Q: How does an antibody grip a surface where tyrosine, leucine and isoleucine sit among charged side chains? It has to cover the greasy parts without stranding the charges. The target is the NADH:ubiquinone oxidoreductase 24 kD subunit from Halobacteroidaceae, or possibly one domain of it.

Target sequence: MNEITVCVGSSCHLKGAPQIIKKLKKLVRRYDLETEVNLSASFCLGCCTEGVIVKFDEEIITNVSPDNIVDIFYSQLEGEI

Starting antibody Fv: VH: QVQLQESGPGLVKPSETLSLTCTVSGFSVSSGVWHWVRQAPGKGLEWLGVINRKGNTRYNTPFTSRLTISVDTSKNQFSLKLSSVTAADTAVYYCARAENLAFGHWGQGTLVTVSS VL: EIVLTQSPDFQSVTPKEKVTITCRASQSASAFLHWYQQKPDQSPKLLIKHVYELQSGIPSRFSGSGSGTDFTLTINSLEAEDAATYYCQQTNRYPYTFGQGTKLEIK

Here is the predicted structure of the unmutated complex.
Amino acid sequence: MNEITVCVGSSCHLKGAPQIIKKLKKLVRRYDLETEVNLSASFCLGCCTEGVIVKFDEEIITNVSPDNIVDIFYSQLEGEI
Amino acid sequence: QVQLQESGPGLVKPSETLSLTCTVSGFSVSSGVWHWVRQAPGKGLEWLGVINRKGNTRYNTPFTSRLTISVDTSKNQFSLKLSSVTAADTAVYYCARAENLAFGHWGQGTLVTVSS
Amino acid sequence: EIVLTQSPDFQSVTPKEKVTITCRASQSASAFLHWYQQKPDQSPKLLIKHVYELQSGIPSRFSGSGSGTDFTLTINSLEAEDAATYYCQQTNRYPYTFGQGTKLEIK
Repeated sequence: MNEITVCVGSSCHLKGAPQIIKKLKKLVRRYDLETEVNLSASFCLGCCTEGVIVKFDEEIITNVSPDNIVDIFYSQLEGEI
Repeated sequence: QVQLQESGPGLVKPSETLSLTCTVSGFSVSSGVWHWVRQAPGKGLEWLGVINRKGNTRYNTPFTSRLTISVDTSKNQFSLKLSSVTAADTAVYYCARAENLAFGHWGQGTLVTVSS
Repeated sequence: EIVLTQSPDFQSVTPKEKVTITCRASQSASAFLHWYQQKPDQSPKLLIKHVYELQSGIPSRFSGSGSGTDFTLTINSLEAEDAATYYCQQTNRYPYTFGQGTKLEIK
């Protein structure tokens, strides 16, 4: 896990993108990942119809919210074999 | 409620293959991250390996040439095969489910004795 | 490989006393450090994940602390049912490793 990109377009902003970014910064800091993980924002990840779009490296995850991002973060770590 | 149960032969002859199955109920095996752990009598816990949701595996260093972990989605099971066993492989074998990297659900354990 | 060394290996403790078990990692485990309890003839039970996250159904007398290479499990008022072997585990790097265990007995 090297890059995390959060959609911050108007629709994603209203669906919780700022809160998702805040939680991701907290997790990255908690596990000392600040030098390994690049957390960034983008306006062009796709259409945010059901929730926020977040990209972990090459994988796009849809329907992300402040309520599920922590579990998604750990799930991404478990997928790194 | 997620439950895991190990099954397989309790006695295996030296040089043969130890084969165990973990039956998963209350959860889809294709949706979990599954581990095997063993414990020699009177000793501590030893991590053996993992299979993730993508079907990729990682094995502990001493077992890389002898260990195979696989999933059978039709039976909702995952399994362990350990080849060329010796008395040193006598242990209680546990299956476990990862829950945010920690092992939140464990099977009851099954003793496998390697003896002539 | 991250080697986890627990202290003490064994401790006999009077009920109601505070018990401290330490886990030292040979290199950083970050906050990927977990604690398990194992009673005789039983499977391990997860007590605490990620250093301090107490699991549902675990009594509040259990707590965890530490970071990096030095971690502690504390039992703030020992009960008779806490007689067991305790293991720390790291999941920061493969292979995952456990400490050698700490056996607690009741005096």

A: The site spans two helical stretches and the chain's tail. All structures and binding effects here come from computed models of the complex, not from measurement. Binder residues carry HC or LC for heavy or light chain, target residues carry no prefix, and numbering is sequential along each chain.

Q: Does HC N56→R/LC A31→H disrupt association with the target?

A: Yes, predicted association is severely disrupted. In the starting design, HC N56 in CDR-H2 grazes I81, and LC A31 in CDR-L1 rests against Y31. The mutant cannot be placed reliably, so its contacts are unknown. Histidine may crowd Y31, or arginine may repel nearby HC R58, but neither mutation can be singled out.

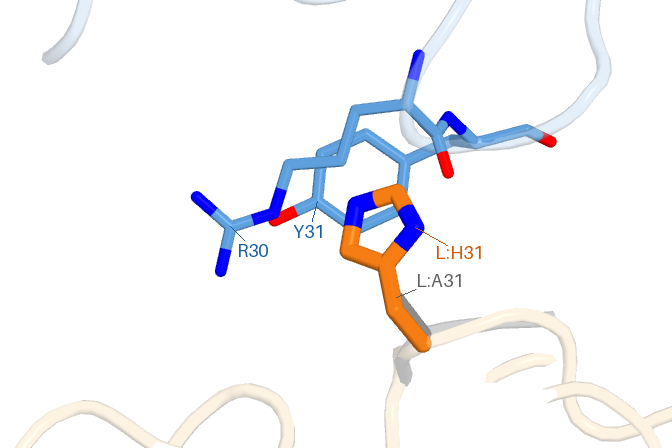
LC A31→H is overlaid on the earlier pose near R30 and Y31, with the old side chain gray, the new one orange and target residues blue. Only one of the repeated predictions is pictured each time, with dashes for its possible hydrogen bonds; only those that persist from model to model count as bonds in the text.

Q: What happens to binding in the LC F32→H mutant?

A: It is predicted to fall sharply. This CDR-L1 phenylalanine lies against Y31 and L77, and with histidine no dependable binding mode emerges. A smaller, more polar ring probably covers that hydrophobic patch poorly.

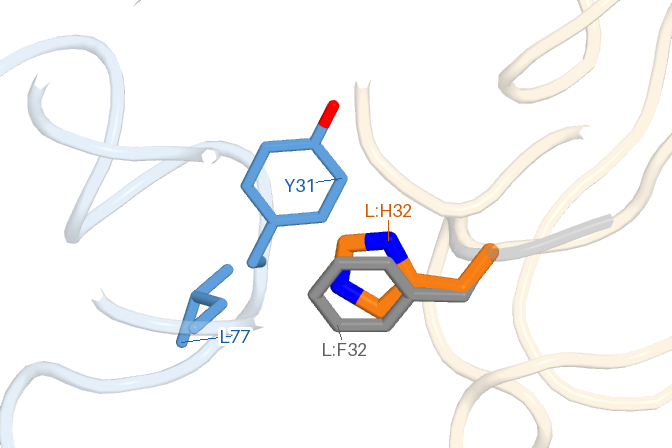
LC F32→H is overlaid on the earlier pose beside Y31 and L77.

Q: How does LC H50→W affect recognition of the target?

A: Predicted recognition suffers badly, so the starting design remains the current lead. LC H50 in CDR-L2 makes a backbone hydrogen bond to R30, hydrogen-bonds to Y31 and touches Y74. The tryptophan mutant has no trustworthy pose, perhaps because the larger ring cannot fit while preserving the bond to Y31.

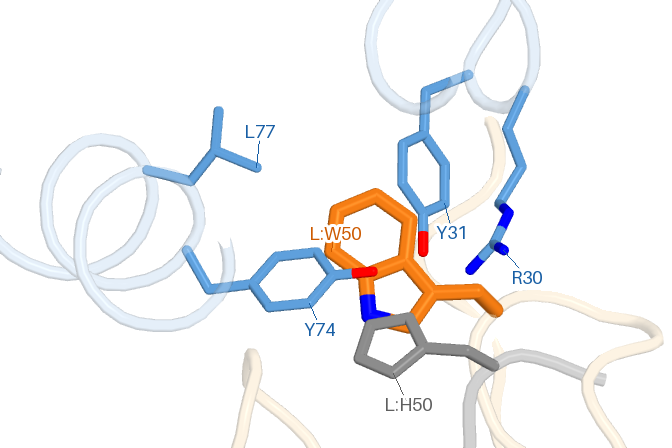
LC H50→W is shown with R30, Y31, Y74 and L77.

Q: Does HC N56→E disrupt association?

A: No, association is predicted to improve, and this becomes the current lead. Where asparagine only brushes I81, glutamate packs against it, and HC R58 gains a hydrogen bond to the I81 backbone. The carboxylate may help orient that arginine toward the target's tail, which an arginine at HC 56 would be unlikely to do.

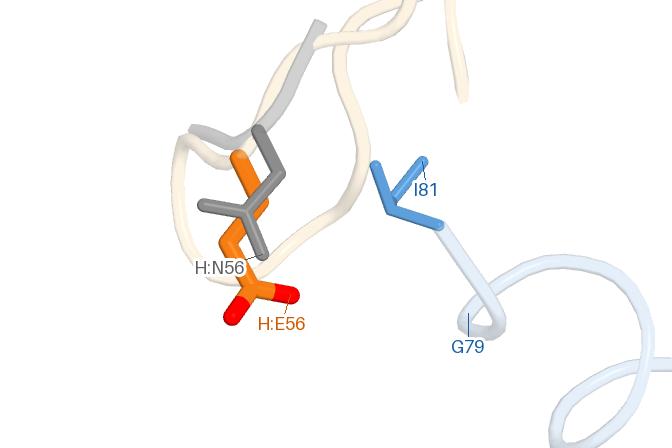
HC N56→E is shown with G79 and I81.

Q: What happens to binding with HC N100→H?

A: It is expected to go up, and the mutation joins HC E56 in the current lead. This CDR-H3 position keeps its packing against Y74 and its backbone hydrogen bond to E78, while histidine adds a hydrogen bond to D71. The ring seems suited to reaching a carboxylate while lying beside an aromatic neighbour.

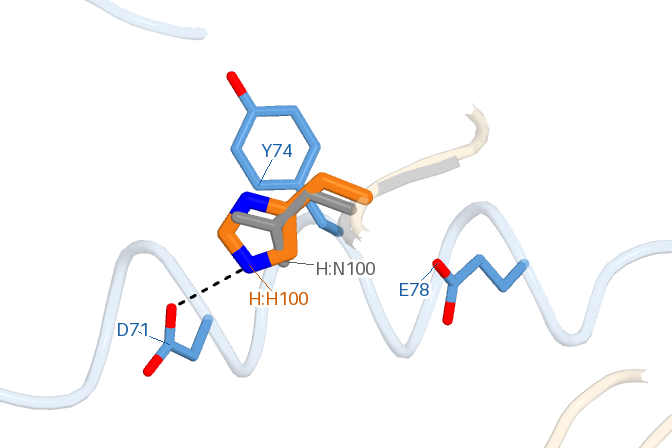
HC N100→H is shown with D71, Y74 and E78.

Q: What is the effect of HC L101→H on recognition?

A: Modelled recognition suffers greatly. The CDR-H3 leucine nestles against L77 and E78, and its backbone hydrogen-bonds to E78. With histidine the complex is too uncertain to read. A flat, polar ring is probably a poor substitute for branched hydrocarbon here.

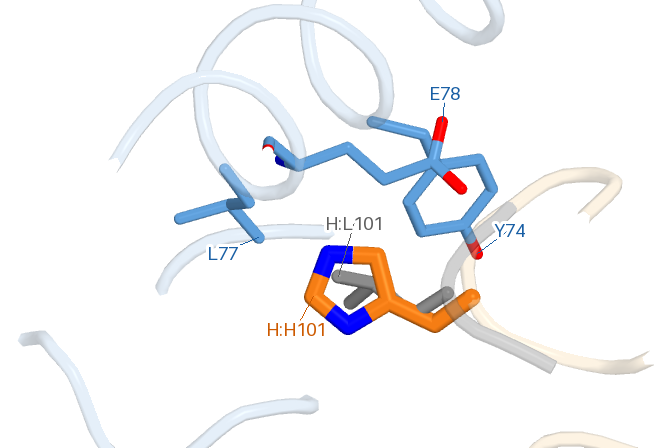
HC L101→H is shown with Y74, L77 and E78.

Q: Does HC L101→A disrupt association?

A: Yes, the predicted disruption is severe, again without a reliable pose. Alanine is nonpolar and could in principle keep the backbone bond, but it lacks leucine's reach toward L77. Together, the two substitutions suggest that this position needs both bulk and hydrophobicity.

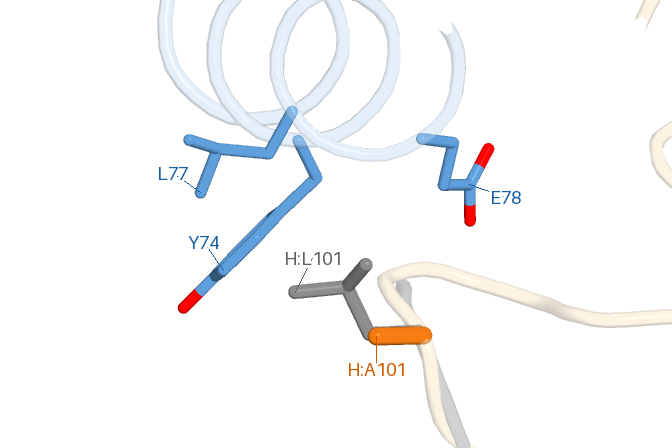
HC L101→A is overlaid on the earlier pose near Y74, L77 and E78.

Q: What happens to binding in the LC S30→V/LC Y52→G mutant?

A: It is predicted to stay about the same, and neither mutation is kept. In CDR-L1, valine trades serine's hydrogen bond to the Y31 backbone for packing against Y31 and D32. In CDR-L2, the current lead's tyrosine only skims R30, and glycine makes no lasting contact. Each change may cost little, or their effects may cancel.

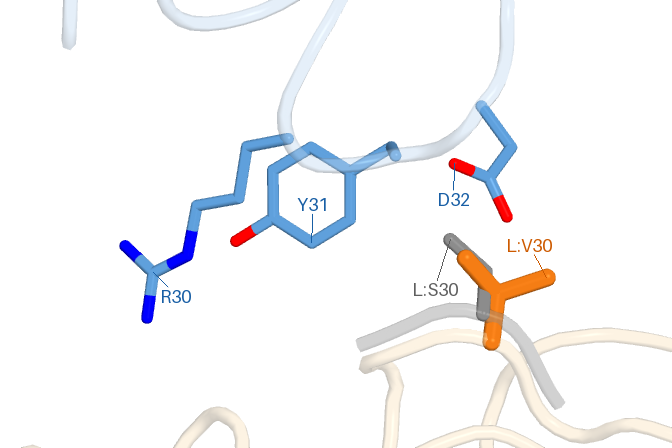
LC S30→V is shown with R30, Y31 and D32.

Q: I wonder how HC R53→L affects recognition.

A: Recognition suffers in the prediction. The CDR-H2 arginine forms a salt bridge with E78, whereas leucine finds no stable partner, and HC A98 also loses its packing against E78. Removing the positive charge probably loosens the arrangement around that glutamate.

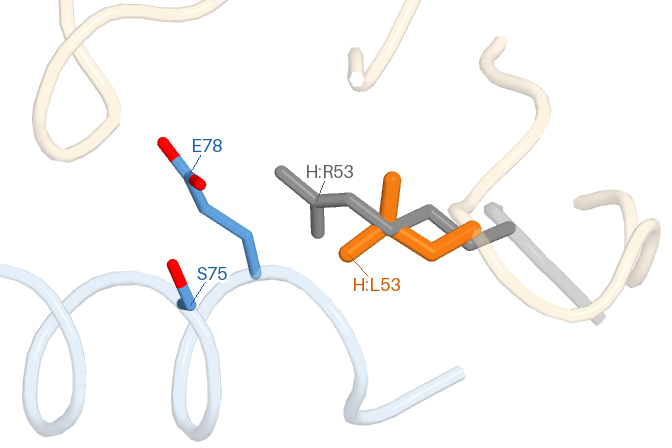
HC R53→L is shown with S75 and E78.

Q: Does LC F32→Y/LC H50→W disrupt association?

A: Yes, computed association is much weaker. The original pair engages R30, Y31, Y74 and L77, while the mutant settles into no convincing pose. Tryptophan alone is already very damaging in the starting design, so tyrosine evidently fails to rescue it, though its own effect is unknown.

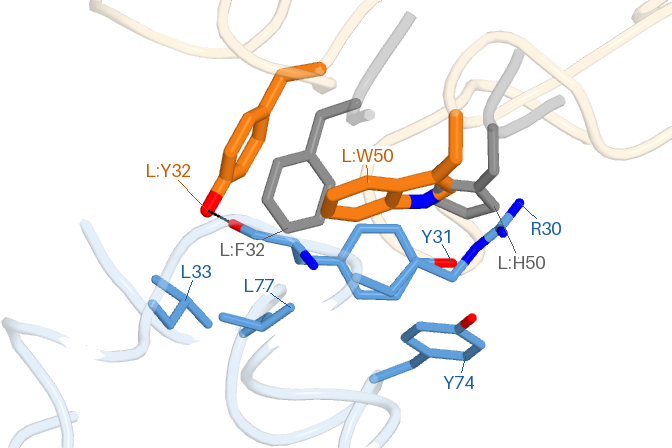
LC F32→Y/LC H50→W is shown with R30, Y31, L33, Y74 and L77.

Q: What happens to binding with LC Y52→D/LC E53→S?

A: Predicted binding goes up, and both mutations enter the current lead. The salt bridge to R30 moves along CDR-L2: aspartate takes it up in place of a marginal tyrosine contact, while serine gives up glutamate's bridge and has no consistent target contact. LC 52 may be the better place for the negative charge, although the mutations are not tested separately.

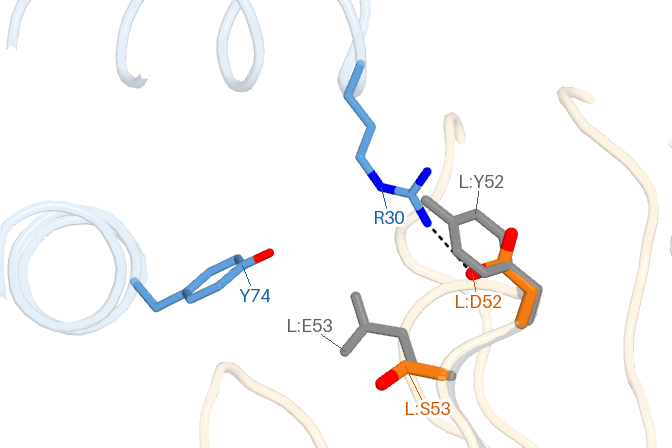
LC Y52→D/LC E53→S is shown with R30 and Y74.

Q: How well does the LC H50→Y mutant recognise the target?

A: Far less well, according to the prediction. Histidine hydrogen-bonds with R30 and Y31 while lying against Y31 and Y74, and tyrosine leaves the docking uncertain. As with tryptophan, aromatic character is not enough, which suggests that histidine's compact size and ring nitrogens matter.

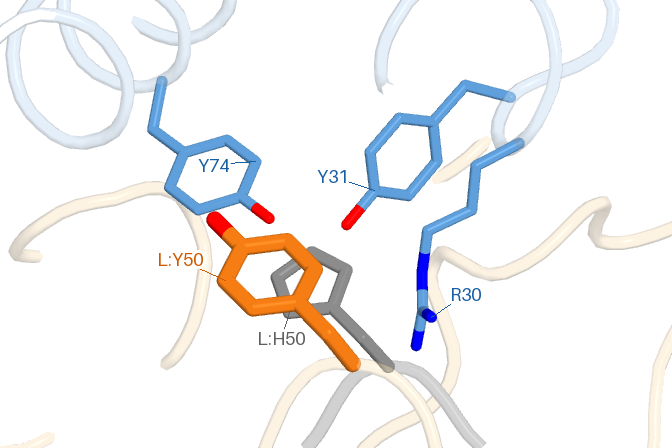
LC H50→Y is shown with R30, Y31 and Y74.

Q: Does HC E56→N/LC A31→G disrupt association?

A: Yes, modelled association drops steeply. The restored asparagine hardly reaches I81, and glycine retains only a trace of alanine's packing against R30 and Y31. The hydrogen bonds from HC R58 to the I81 backbone and from LC S30 to the Y31 backbone disappear, as does the HC A98 contact with E78. The reversion undoes an earlier gain, and losing the methyl group may add to the damage.

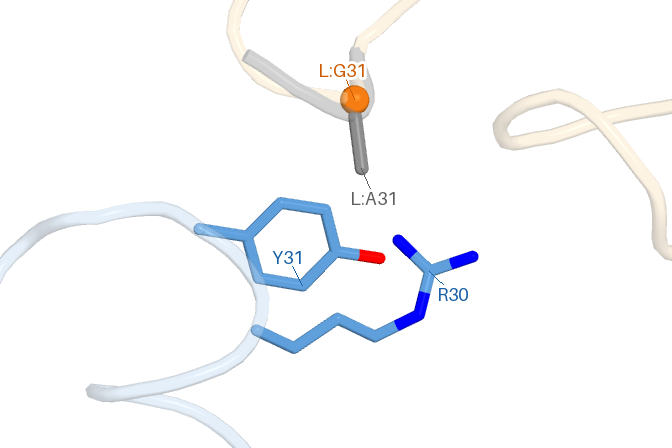
LC A31→G is shown with R30 and Y31.

Q: What happens to binding in the HC A98→Y/HC H100→Q mutant?

A: It is expected to go down a long way. Yet in CDR-H3, tyrosine still touches E78 as alanine does, and glutamine keeps histidine's interactions with D71, Y74 and E78. The contacts do not explain this result or show which mutation is responsible.

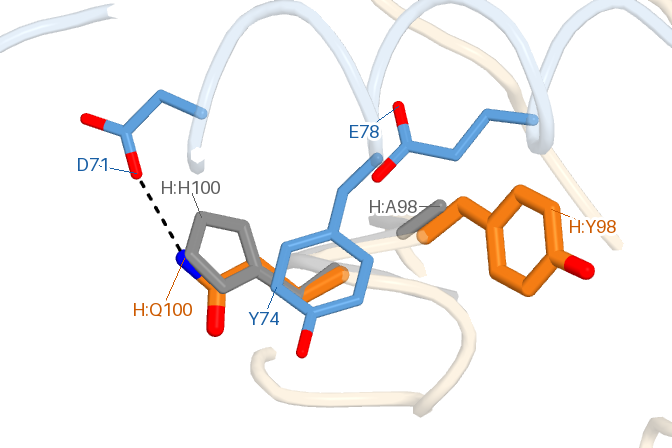
HC A98→Y/HC H100→Q is shown with D71, Y74 and E78.

Q: What does LC S30→Y do to recognition?

A: Predicted recognition suffers heavily. Tyrosine lies against Y31 and D32 but loses serine's hydrogen bond to the Y31 backbone. Valine makes a similar trade without evident cost, albeit alongside LC Y52→G in an earlier lead, so tyrosine's bulk may matter more than the missing bond.

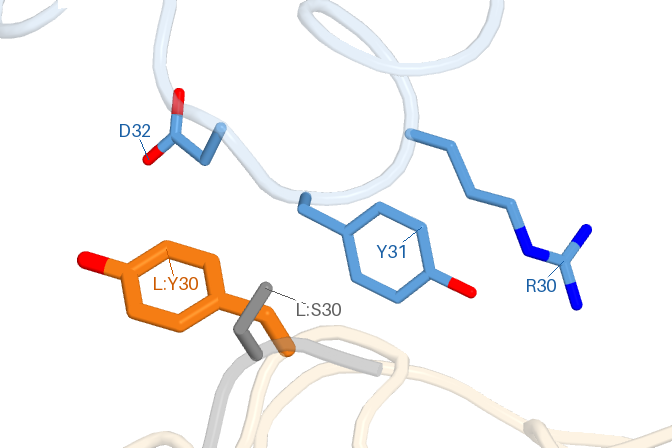
LC S30→Y is shown with R30, Y31 and D32.

Q: Does HC N52→R disrupt association?

A: Yes, association is predicted to be far weaker. The CDR-H2 asparagine hydrogen-bonds to the G79 backbone and touches I81, while arginine merely leans on G79. HC R58 loses its hold on I81 and HC A98 loses contact with E78, and a new hydrogen bond from LC Y94 to the I81 backbone does not compensate. The long side chain probably displaces the target's tail.

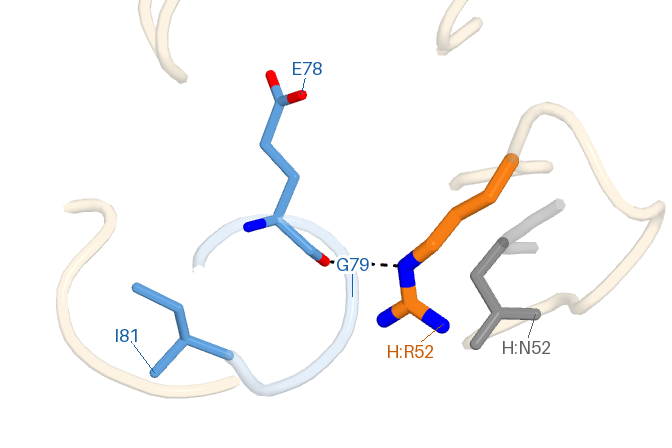
HC N52→R is shown with E78, G79 and I81.

Q: Which design comes out best overall?

A: The one carrying HC N56→E/HC N100→H/LC Y52→D/LC E53→S. It is predicted to bind far better than the starting design, and its interface is modelled with confidence.

Final sequence: VH: QVQLQESGPGLVKPSETLSLTCTVSGFSVSSGVWHWVRQAPGKGLEWLGVINRKGETRYNTPFTSRLTISVDTSKNQFSLKLSSVTAADTAVYYCARAEHLAFGHWGQGTLVTVSS VL: EIVLTQSPDFQSVTPKEKVTITCRASQSASAFLHWYQQKPDQSPKLLIKHVDSLQSGIPSRFSGSGSGTDFTLTINSLEAEDAATYYCQQTNRYPYTFGQGTKLEIK

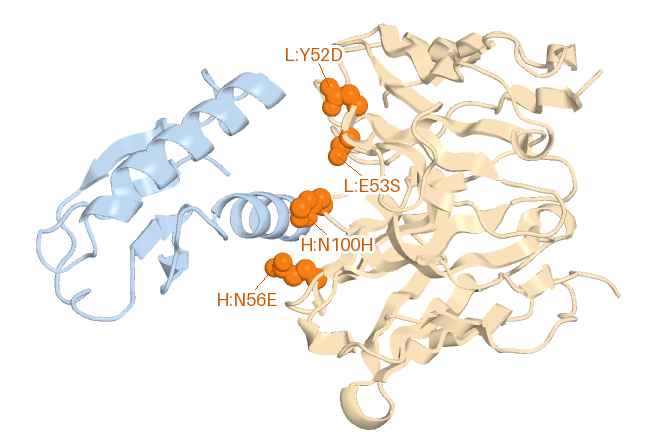
The whole final complex is shown with the target pale blue, the binder pale orange and the side chains that differ from the start as orange spheres.

Q: What does this target want from a binder?

A: The predictions favor a closely fitted cover over Y31, Y74 and L77: hydrophobic bulk from HC L101 and LC F32, a compact hydrogen-bonding ring at LC H50, and probably small residues at LC S30 and LC A31. Around that patch, they favor partners for the charges, with HC R53 facing E78, HC H100 bonding to D71 and LC D52 facing R30. The tail from G79 to I81 is held by short, polar HC N52, by HC R58 with acidic HC E56 nearby, and by aromatic LC Y94.

They disfavor larger rings at LC 50, histidine at LC 32, small or polar replacements at HC 101, a bulky ring at LC 30, a long side chain at HC 52 and loss of the charge at HC 53. The predicted gains come from adjusting polar contacts around the edge while leaving the hydrophobic centre intact.